# Which antibody edits help against a putative quinol monooxygenase from Acinetobacter?

The target is a putative quinol monooxygenase from Acinetobacter, and its sequence is: MNNIYIIATMHFLDVNKDELHRELSSIVELSRAESGNIRYDLHQDQLNKNSFVFYEVWEDETTLNTHKTSQHFQDFFAFVNKHATDVTIKNLSLFEL

The starting antibody Fv, VH and VL, with residues numbered sequentially along each chain, is: VH: EVQLVESGGGLVQPGGSLRLSCATSGYDSDDYRTHWVRQAPGKGLEWVASILESNGYTNYNQRFKGRFTISLDKSKRTAYLQMNSLRAEDTAVYYCASDDDLAFEYWGQGTLVTVSS VL: DIQMTQSPSSLSASVGDRVTITCRASQSIQLMFVEIIHWYQQKPGKAPKVLISYTDPLQSGVPSRFSGSGSGTDFTLTISSLQPEDFATYYCQHYFLARYTFGQGTKVEIK

The two are predicted to dock like this:
């Protein structure tokens, strides 16, 4: 089984904090509810409170593609496109020793 | 039907200033961006700047930051491009364009700016 | 800064020919797992019009002979059977977080 590992870093500026919290809570809750989601963890940078890091693990490419077509992903995509000042996505392989 | 109409082009001397206008009509919401895109004679398209109607958030091609300023009058649904310290190489047709789905779906007719002695 | 390099800069072709235009991005950048490349057609004296948004979906009213593809840094626009109305200049455009970069254009001329 080739799990998909992702780190996504996002920085937001000039967005209402309650709105940001609602959007982040929604994407985390709904993504965790997907049957192919193994992990969906949101972190906030300790020094830059506008920076957030997602650590995601998906069962396979099919389950990740299902996520990308979901309504909650599309809604969050629109929010990120409107409000983020930077987005970085790293696709990772598990380094097996 | 979304329409964009540019105005304010003309002849200006090097070092001069000019303000272009882009009047927008036909959108049902303010969730769209207005862009300025220029095209020098015989050359390609060059994105200049954008402004989001809903909150006035601006972005610039770094080549023009400091000389060109995009602004908005929400009450008129009109975006402006203030161009200062104009040079001969700024001679171009200036288009306004808009998007509410990332691609520039709607374009104006263009307004010619000529910078010449 | 993302730069977009189109190839070729110009080409001559006949009606009925298959034409392929490529764009290469200076690096691969995705907004939420989506590379965002648009294709525009421009005829002389006219404003550009969008042909393809998001790399491959055709815009409404665009003939099916146009197709887009690509990922990573390499993207293509294909015209499967060139028609007289297709002689124009074509531009790719990269988008990322309110930043836009046009390629330099590809002029398609009558041979």
């Amino acid at each position: 089984m080739n799990n998909i590992y992702i780190i996504a870093t996002m920085h937001f500026l000039d967005v209402n904090k309650d709105e940001l919290h609602r959007e982040l809570s929604s994407i985390v809750e709904l993504s965790r509810a997907e049957s192919g989601n193994i992990r969906y963890d949101l972190h906030q940078d300790q020094l830059n409170k506008n920076s957030f890091v997602f650590y995601e693990v998906w069962e396979d490419e099919t389950t990740l593609n299902t996520h990308k077509t979901s309504q909650h992903f599309q809604d969050f995509f629109a929010f990120v496109n409107k409000h983020a000042t930077d987005v970085t996505i790293k696709n990772l392989s598990l380094f097996e020793l | 039907e979304v329409q964009l109409v540019e105005s304010g082009g003309g002849l200006v001397q090097p070092g001069g200033s000019l303000r272009l206008s882009c009047a927008t009509s036909g959108y049902d919401s303010d969730d769209y961006r207005t862009h300025w895109v220029r095209q020098a004679p015989g050359k390609g398209l060059e994105w200049v700047a954008s402004i989001l109607e809903s909150n006035g958030y601006t972005n610039y091609n770094q080549r023009f930051k400091g000389r060109f300023t995009i602004s908005l009058d929400k009450s008129k649904r009109t975006a402006y491009l203030q161009m200062n310290s104009l040079r001969a190489e700024d001679t171009a047709v200036y288009y306004c364009a808009s998007d509410d789905d990332l691609a520039f779906e709607y374009w104006g007719q263009g307004t010619l700016v000529t910078v010449s002695s | 800064d993302i730069q977009m390099t189109q190839s070729p800069s110009s080409l001559s072709a006949s009606v009925g020919d298959r034409v392929t235009i490529t764009c290469r991005a200076s690096q691969s950048i995705q907004l939420m797992f989506v590379e965002i490349i648009h294709w525009y057609q421009q005829k002389p004296g006219k404003a550009p019009k969008v042909l393809i948004s998001y790399t491959d979906p055709l815009q409404s009213g665009v003939p099916s002979r146009f197709s887009g593809s690509g990922s990573g840094t390499d993207f293509t626009l294909t015209i499967s059977s060139l028609q007289p109305e297709d002689f124009a200049t074509y531009y790719c455009q990269h988008y990322f977080l309110a930043r836009y970069t046009f390629g330099q254009g590809t002029k398609v001329e009558i041979k």

Every structure and every binding outcome below comes out of a model; none of it has been measured.

## 1. VL Ile37Leu

Ile37Leu in VL appears to impair binding to the target, as predicted against the starting design, which is the first running best. Ile37 sits at the end of CDR-L1 and has no steady contact with the target. The mutant gives no reliable pose, so there are no new contacts to compare. Leucine is just as greasy as isoleucine and about the same size, and the contacts don't explain the drop. Ile37 stays.

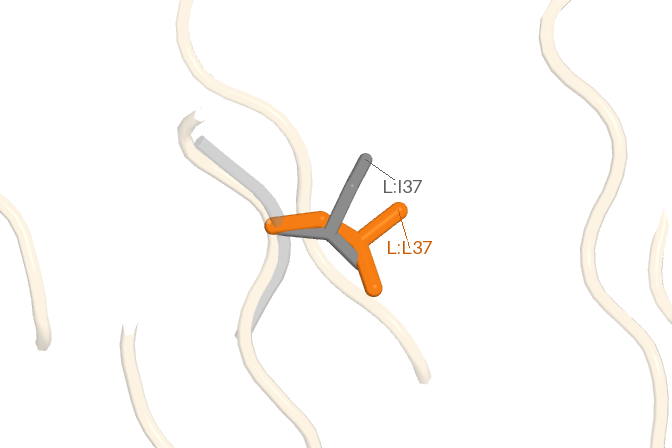
VL Ile37Leu in close-up, with the old side chain in gray and the new one in orange; no target residue (these would be blue) is close enough to be drawn. Each close-up shows one of several predicted models, with close polar atoms joined by dashes; a bond that most other predictions lack is treated as absent in the text.

## 2. VH Ser54Thr/VL Leu97Arg

Mutation: VH Ser54Thr/VL Leu97Arg. Predicted binding call: weakened relative to the running best. Ser54, in CDR-H2, has only marginal contact with the target's Lys82. Leu97, in CDR-L3, does more, lying against the target's Asp86 and Val87. The model can't place the double mutant with confidence, so the fate of those contacts is unknown. One plausible cost is putting a charged side chain where a nonpolar one had Val87 for company, but the two edits aren't separated here. Both are dropped.

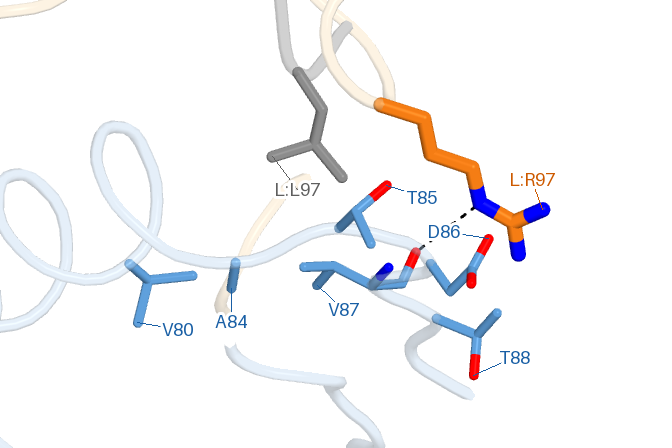
VL Leu97Arg in close-up, with the target's Val80, Ala84, Thr85, Asp86, Val87 and Thr88.

## 3. VH Arg33Gln/VL Tyr54Arg

For the VH Arg33Gln/VL Tyr54Arg variant, predicted affinity for the target relative to the running best falls. Both original residues sit at the edge of things: Arg33 in CDR-H1 just reaches the target's Asn81, and Tyr54 in CDR-L2 just reaches the target's Phe77. No trustworthy pose comes back for the mutant. Swapping an aromatic ring for a charge near Phe77 may hurt, but with contacts this slight, and two edits at once, that is a guess. The running best keeps Arg33 and Tyr54.

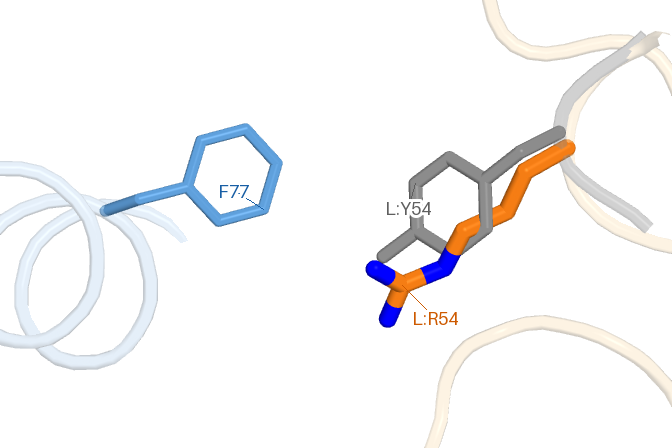
VL Tyr54Arg in close-up, with the target's Phe77.

## 4. VL Asp56Ser

Asp56Ser in VL appears to impair binding to the target, according to the prediction. Asp56 is in CDR-L2 and makes no steady contact with the target. The edit removes a negative charge and leaves a small polar side chain, but the mutant's pose is too uncertain to read. Nothing in the contacts accounts for the result, so I wouldn't build a story on it. Asp56 is kept.

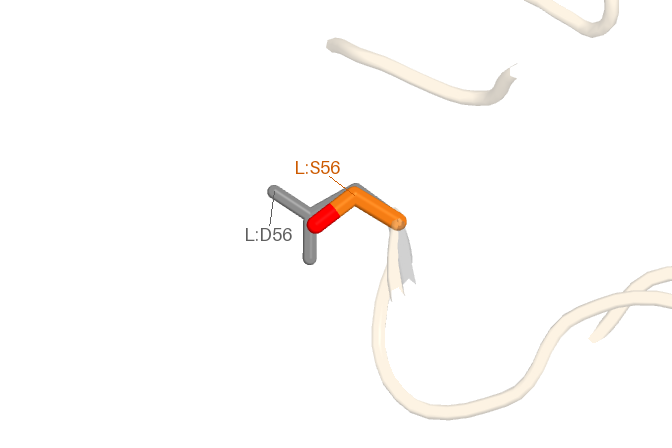
VL Asp56Ser in close-up; no target residue is close enough to be drawn.

## 5. VL Tyr95Trp/Leu97Tyr

Mutation: VL Tyr95Trp/Leu97Tyr. Predicted binding call: weakened relative to the running best. Both positions are in CDR-L3. Tyr95 hydrogen-bonds to the target's Asn81 and also rests against it, while Leu97 covers the target's Asp86 and Val87. With both side chains enlarged, the model no longer settles on a confident arrangement. Bulk may be the trouble, since each new side chain is larger than the one it replaces, though the pair can't say which edit matters more. Tyr95 and Leu97 both stay.

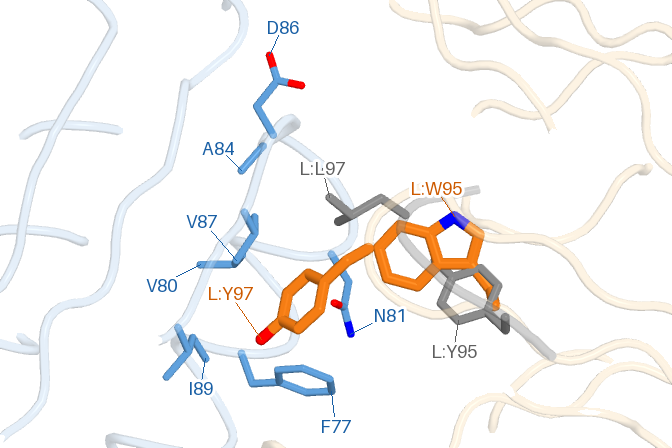
VL Leu97Tyr and Tyr95Trp in close-up, with the target's Phe77, Val80, Asn81, Ala84, Asp86, Val87 and Ile89.

## 6. VL Phe33Trp/Phe96Lys

For the VL Phe33Trp/Phe96Lys variant, predicted affinity for the target relative to the running best rises. Phe33, in CDR-L1, packs against the target's Ile6, Lys68, Phe73 and Ile89, and Trp33 keeps all four. Phe96, in CDR-L3, touches the target's Val87, whereas Lys96 has no steady contact at all. Nearby, VL Leu31 picks up Val87, VL Met32 picks up Ile89, and the side chain of VL Tyr95 gains a hydrogen bond to the backbone of Asn81. Tryptophan's larger aromatic surface probably suits this mostly nonpolar patch, but the edits came together, so neither gets the credit alone. Both carry forward into the new running best.

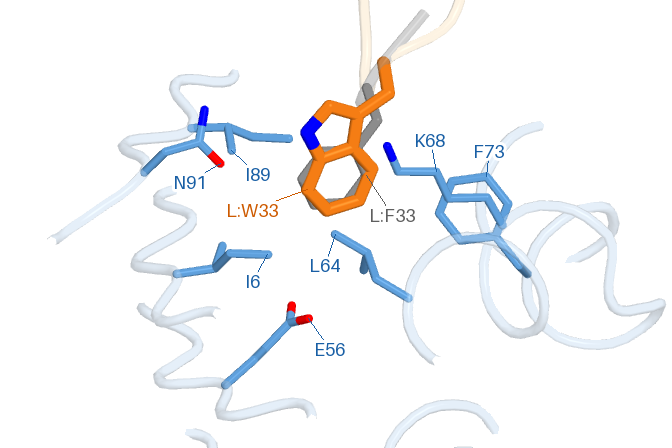
VL Phe33Trp in close-up, with the target's Ile6, Glu56, Leu64, Lys68, Phe73, Ile89 and Asn91.

## 7. VL Leu97Asn

Leu97Asn in VL appears to impair binding to the target, and the predicted loss is large. In the current running best, Leu97 packs on the target's Ala84, Asp86 and Val87. The asparagine mutant has no pose worth trusting, so its replacement contacts can't be listed. This is a single edit, which makes it the cleanest test of the position so far. The likely reason is polarity: asparagine is a poor stand-in for a greasy side chain next to Ala84 and Val87. Leu97 remains.

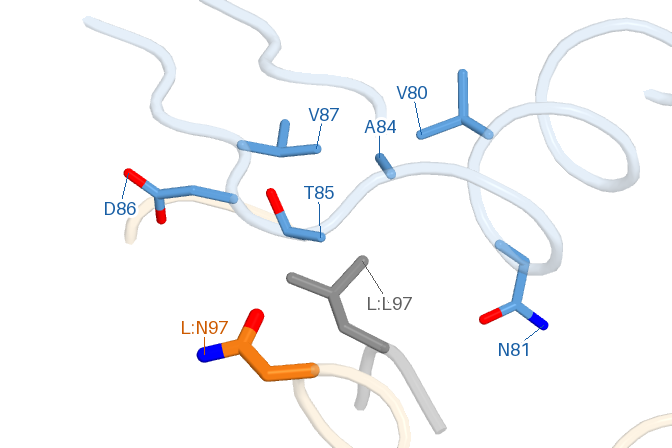
VL Leu97Asn in close-up, with the target's Val80, Asn81, Ala84, Thr85, Asp86 and Val87.

## 8. VL Trp33Asn

Mutation: VL Trp33Asn. Predicted binding call: weakened relative to the running best, and by a wide margin. Trp33 spans the target's Ile6, Lys68, Phe73 and Ile89 from CDR-L1. With asparagine there, the model loses confidence in how the antibody docks. The probable reason is that a small polar side chain can't replace a broad aromatic one against Ile6, Phe73 and Ile89. Trp33 is retained.

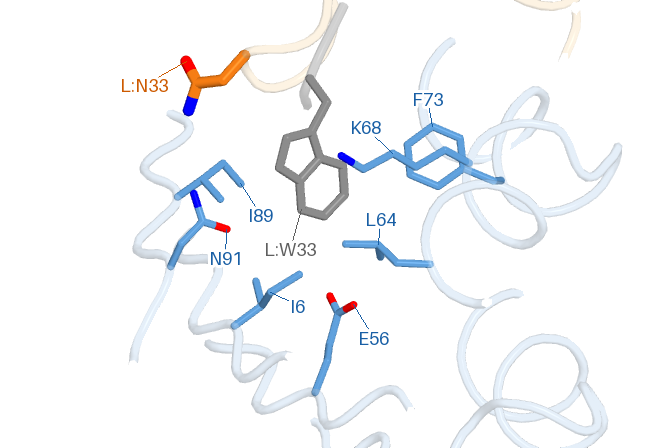
VL Trp33Asn in close-up, with the target's Ile6, Glu56, Leu64, Lys68, Phe73, Ile89 and Asn91.

## 9. VL Ala98Arg/Tyr100Phe

For the VL Ala98Arg/Tyr100Phe variant, predicted affinity for the target relative to the running best rises, and by a lot. Ala98, in CDR-L3, only grazes the target's Asn81. Arg98 instead forms a salt bridge with the target's Asp14 and packs on Ala84 and Thr85. Position 100 has no steady target contact either before or after. VL Tyr95 loses its hydrogen bond to Asn81 along the way. The new contacts point to Arg98, whose positive charge suits an acidic partner, but Tyr100Phe is never tested separately, so its share is unknown. Both edits join the running best.

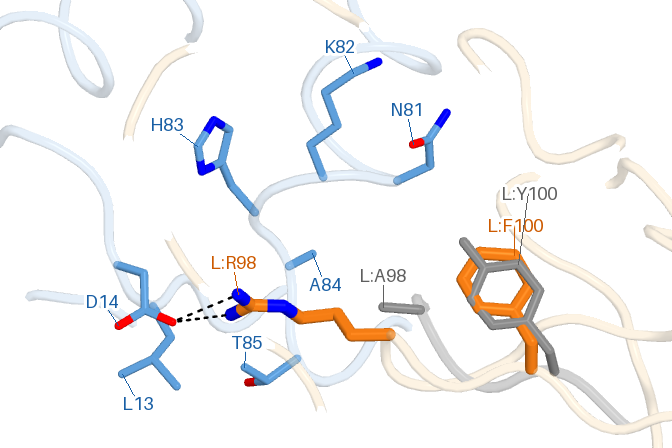
VL Ala98Arg and Tyr100Phe in close-up, with the target's Leu13, Asp14, Asn81, Lys82, His83, Ala84 and Thr85.

## 10. VH Leu52His

Leu52His in VH appears to impair binding to the target in the prediction. Leu52 is a CDR-H2 residue that packs on the target's Lys82, and His52 still does. There are even additions: the backbone of VH Asp31 hydrogen-bonds to Lys82, and VH Arg33 now packs on it. The contact list looks no poorer, yet the outcome is worse, so the contacts don't explain this one. It's a useful reminder that more contacts don't guarantee a better prediction. Leu52 goes back in.

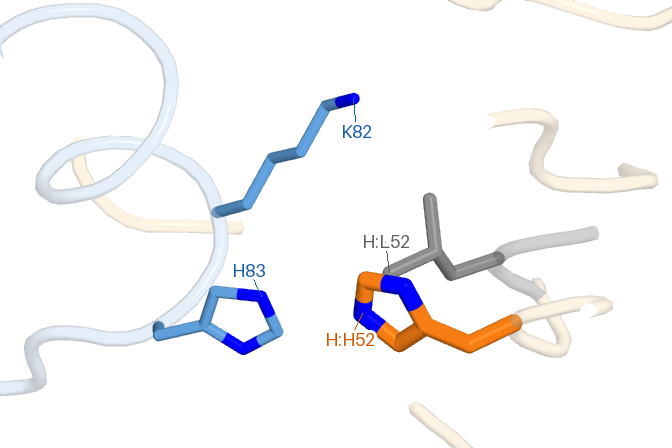
VH Leu52His in close-up, with the target's Lys82 and His83.

## 11. VL Trp33Gly/Arg98Gly

Mutation: VL Trp33Gly/Arg98Gly. Predicted binding call: weakened relative to the running best, by a large amount. Before the edits, Trp33 packs on the target's Ile6, Lys68, Phe73 and Ile89, while Arg98 pairs with Asp14 and lies along Ala84 and Thr85. Glycine has no side chain to do either job, which is the likely reason, and the mutant yields no dependable pose. The double edit can't divide the loss between the two positions. Trp33 and Arg98 both stay.

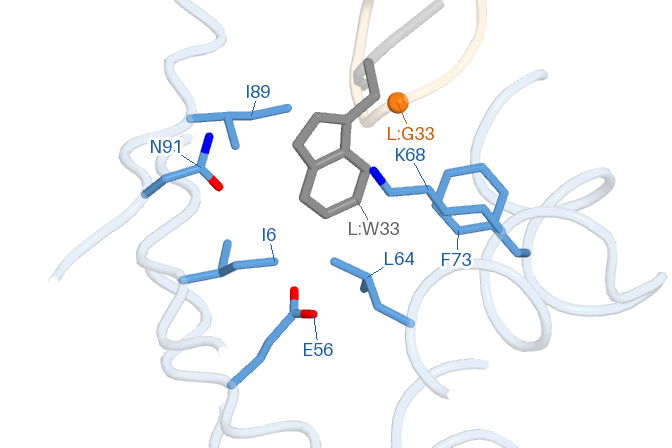
VL Trp33Gly in close-up, with the target's Ile6, Glu56, Leu64, Lys68, Phe73, Ile89 and Asn91.

## 12. VH Arg33Phe

For the VH Arg33Phe variant, predicted affinity for the target relative to the running best rises. Arg33, in CDR-H1, hydrogen-bonds to the target's Asn81. Phe33 gives that up and packs on Lys82 instead, while VH Leu102 gains contact with the target's Ala78. There are losses too: the hydrogen bond from VL Tyr95 to the backbone of Asn81, and the salt bridge from VL Arg98 to Asp14. The best guess is that a large aromatic side chain packs well over the nonpolar part of Lys82, enough to outweigh the polar contacts lost. Phe33 becomes part of the running best.

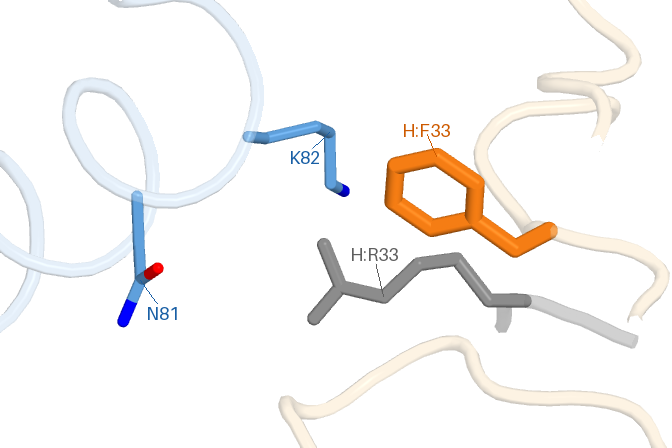
VH Arg33Phe in close-up, with the target's Asn81 and Lys82.

## 13. VH Asn55Phe/VL Leu31Glu

VH Asn55Phe/VL Leu31Glu appears to impair binding to the target, with a large predicted loss. Asn55, in CDR-H2, hydrogen-bonds through its side chain to the backbone of the target's Asp14; Phe55 packs on Asp14 and His83 instead. Leu31, in CDR-L1, packs on the target's Phe77, Asn81 and Val87; Glu31 makes a salt bridge with Lys68 and touches Ile89. The whole pose shifts, and VL Met32 loses Met10, Phe73 and Phe76. VH Asp31 and Asp100 gain contacts with Lys82, which evidently isn't enough. A charge replacing a nonpolar side chain near Phe77 and Val87 may drive the shift, but Asn55Phe could contribute too. Neither edit is kept.

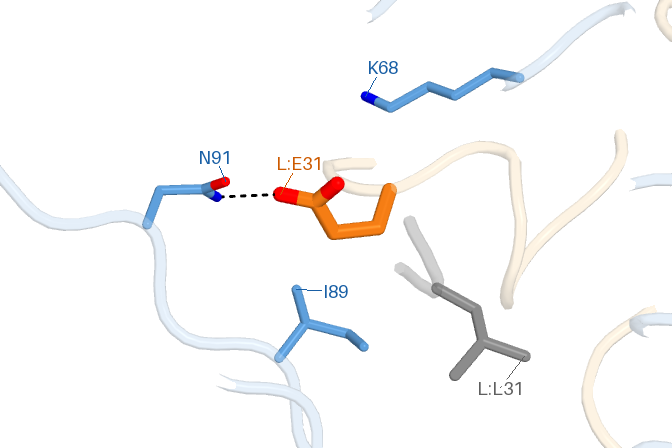
VL Leu31Glu in close-up, with the target's Lys68, Ile89 and Asn91.

## 14. VL Met32Leu/Tyr95Ala

Mutation: VL Met32Leu/Tyr95Ala. Predicted binding call: weakened relative to the running best. Met32, in CDR-L1, reaches the target's Met10, Phe73, Phe76, Phe77, Val80 and Ile89. Leu32 adds Val87 but gives up Phe73 and Phe76. In CDR-L3, Tyr95 packs on Asn81, and Ala95 hardly reaches it. VH Leu102 also loses Phe77 and Ala78. Smaller side chains covering less of the target is a reasonable explanation, without saying which edit costs more. Met32 and Tyr95 are restored.

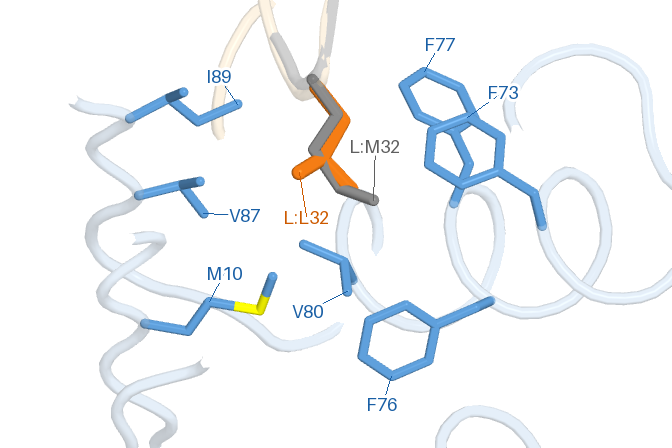
VL Met32Leu in close-up, with the target's Met10, Phe73, Phe76, Phe77, Val80, Val87 and Ile89.

## 15. VH Asp31His/VL Arg98Lys

For the VH Asp31His/VL Arg98Lys variant, predicted affinity for the target relative to the running best falls. Asp31, in CDR-H1, has a salt bridge with the target's Lys82; His31 keeps only a hydrogen bond from its backbone. Arg98 packs on Lys82 and hydrogen-bonds to its backbone, while Lys98 still packs there but hydrogen-bonds to the backbone of Ala84. VH Leu102 gains contact with Lys82. Losing the acidic partner for Lys82 is the likelier cost, though the Arg98Lys edit isn't ruled out. Asp31 and Arg98 remain.

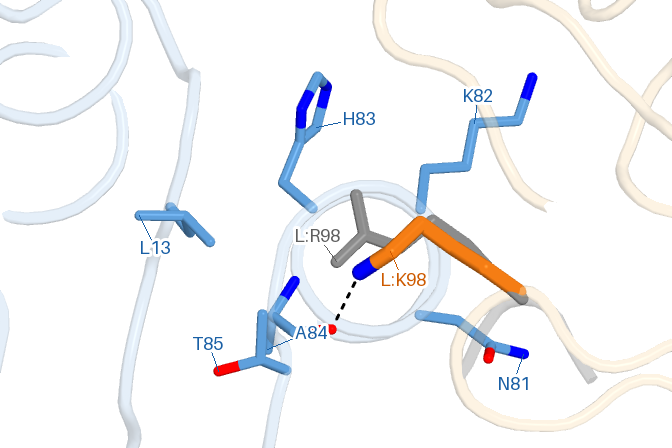
VL Arg98Lys in close-up, with the target's Leu13, Asn81, Lys82, His83, Ala84 and Thr85.

## 16. VL Gln59Arg

Gln59Arg in VL appears to impair binding to the target, by the model's estimate. Position 59, in CDR-L2, has no steady contact with the target as glutamine or as arginine. The only changes are at VH Leu102, which gains Lys82 and loses Phe77. That is a thin basis for an explanation, and I'd leave the cause open. Gln59 stays.

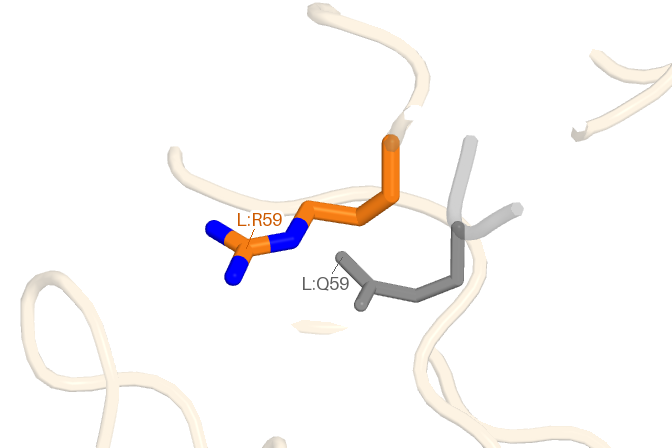
VL Gln59Arg in close-up; no target residue is close enough to be drawn.

## 17. VH Leu102Tyr/VL Leu97Ser

Mutation: VH Leu102Tyr/VL Leu97Ser. Predicted binding call: weakened relative to the running best, and heavily. Leu102, in CDR-H3, packs on the target's Phe77, Ala78 and Asn81. Leu97 packs on Val80, Ala84 and Asp86, and its backbone hydrogen-bonds to Asn81. The mutant has no confidently predicted pose. Both edits put a hydroxyl group where a purely nonpolar side chain had been, which may be the problem, but their effects can't be split. Both leucines stay.

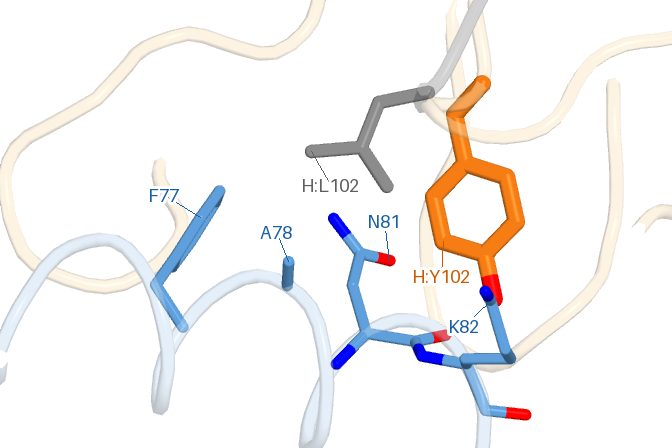
VH Leu102Tyr in close-up, with the target's Phe77, Ala78, Asn81 and Lys82.

## What this target wants from a binder

The overall best is the design carrying VH Arg33Phe and VL Phe33Trp, Phe96Lys, Ala98Arg and Tyr100Phe, predicted to bind far better than the starting design: VH: EVQLVESGGGLVQPGGSLRLSCATSGYDSDDYFTHWVRQAPGKGLEWVASILESNGYTNYNQRFKGRFTISLDKSKRTAYLQMNSLRAEDTAVYYCASDDDLAFEYWGQGTLVTVSS VL: DIQMTQSPSSLSASVGDRVTITCRASQSIQLMWVEIIHWYQQKPGKAPKVLISYTDPLQSGVPSRFSGSGSGTDFTLTISSLQPEDFATYYCQHYKLRRFTFGQGTKVEIK

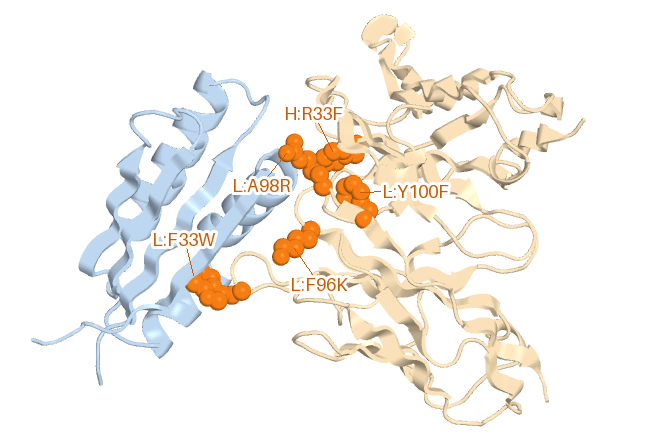
The whole final complex, with the target in pale blue, the binder in pale orange and the side chains that differ from the start as orange spheres.

The predictions favor a greasy core built mainly from VL. Position 33 wants a large aromatic side chain against Ile6, Lys68, Phe73 and Ile89: asparagine alone is much worse, and glycine fares badly alongside a second edit. Met32 reaches deep into the Phe73, Phe76 and Phe77 patch, and Leu31 sits beside it; their replacements do worse, but only in pairs. Leu97 looks best left as leucine. Asparagine fails there by itself, and arginine, tyrosine and serine all fail in company.

Around the target's Lys82, the predictions favor an acidic Asp31 and an aromatic Phe33 in VH, with nonpolar Leu102 next to them on Phe77 and Ala78. The support for Phe33 is the firmest, because that edit was made alone. VL Arg98 also looks helpful, although its salt bridge with Asp14 disappears in the final design, so that one bond isn't essential. VL Tyr95 appears to matter more for packing on Asn81 than for its hydrogen bonds, which come and go as the design improves.

What to avoid, on these predictions, is small or polar side chains in the VL core, and charge at VL Leu31 or Leu97. Be careful, too, with residues that never touch the target: edits at VL Ile37, Asp56 and Gln59 are all predicted to hurt, for reasons the contacts don't show.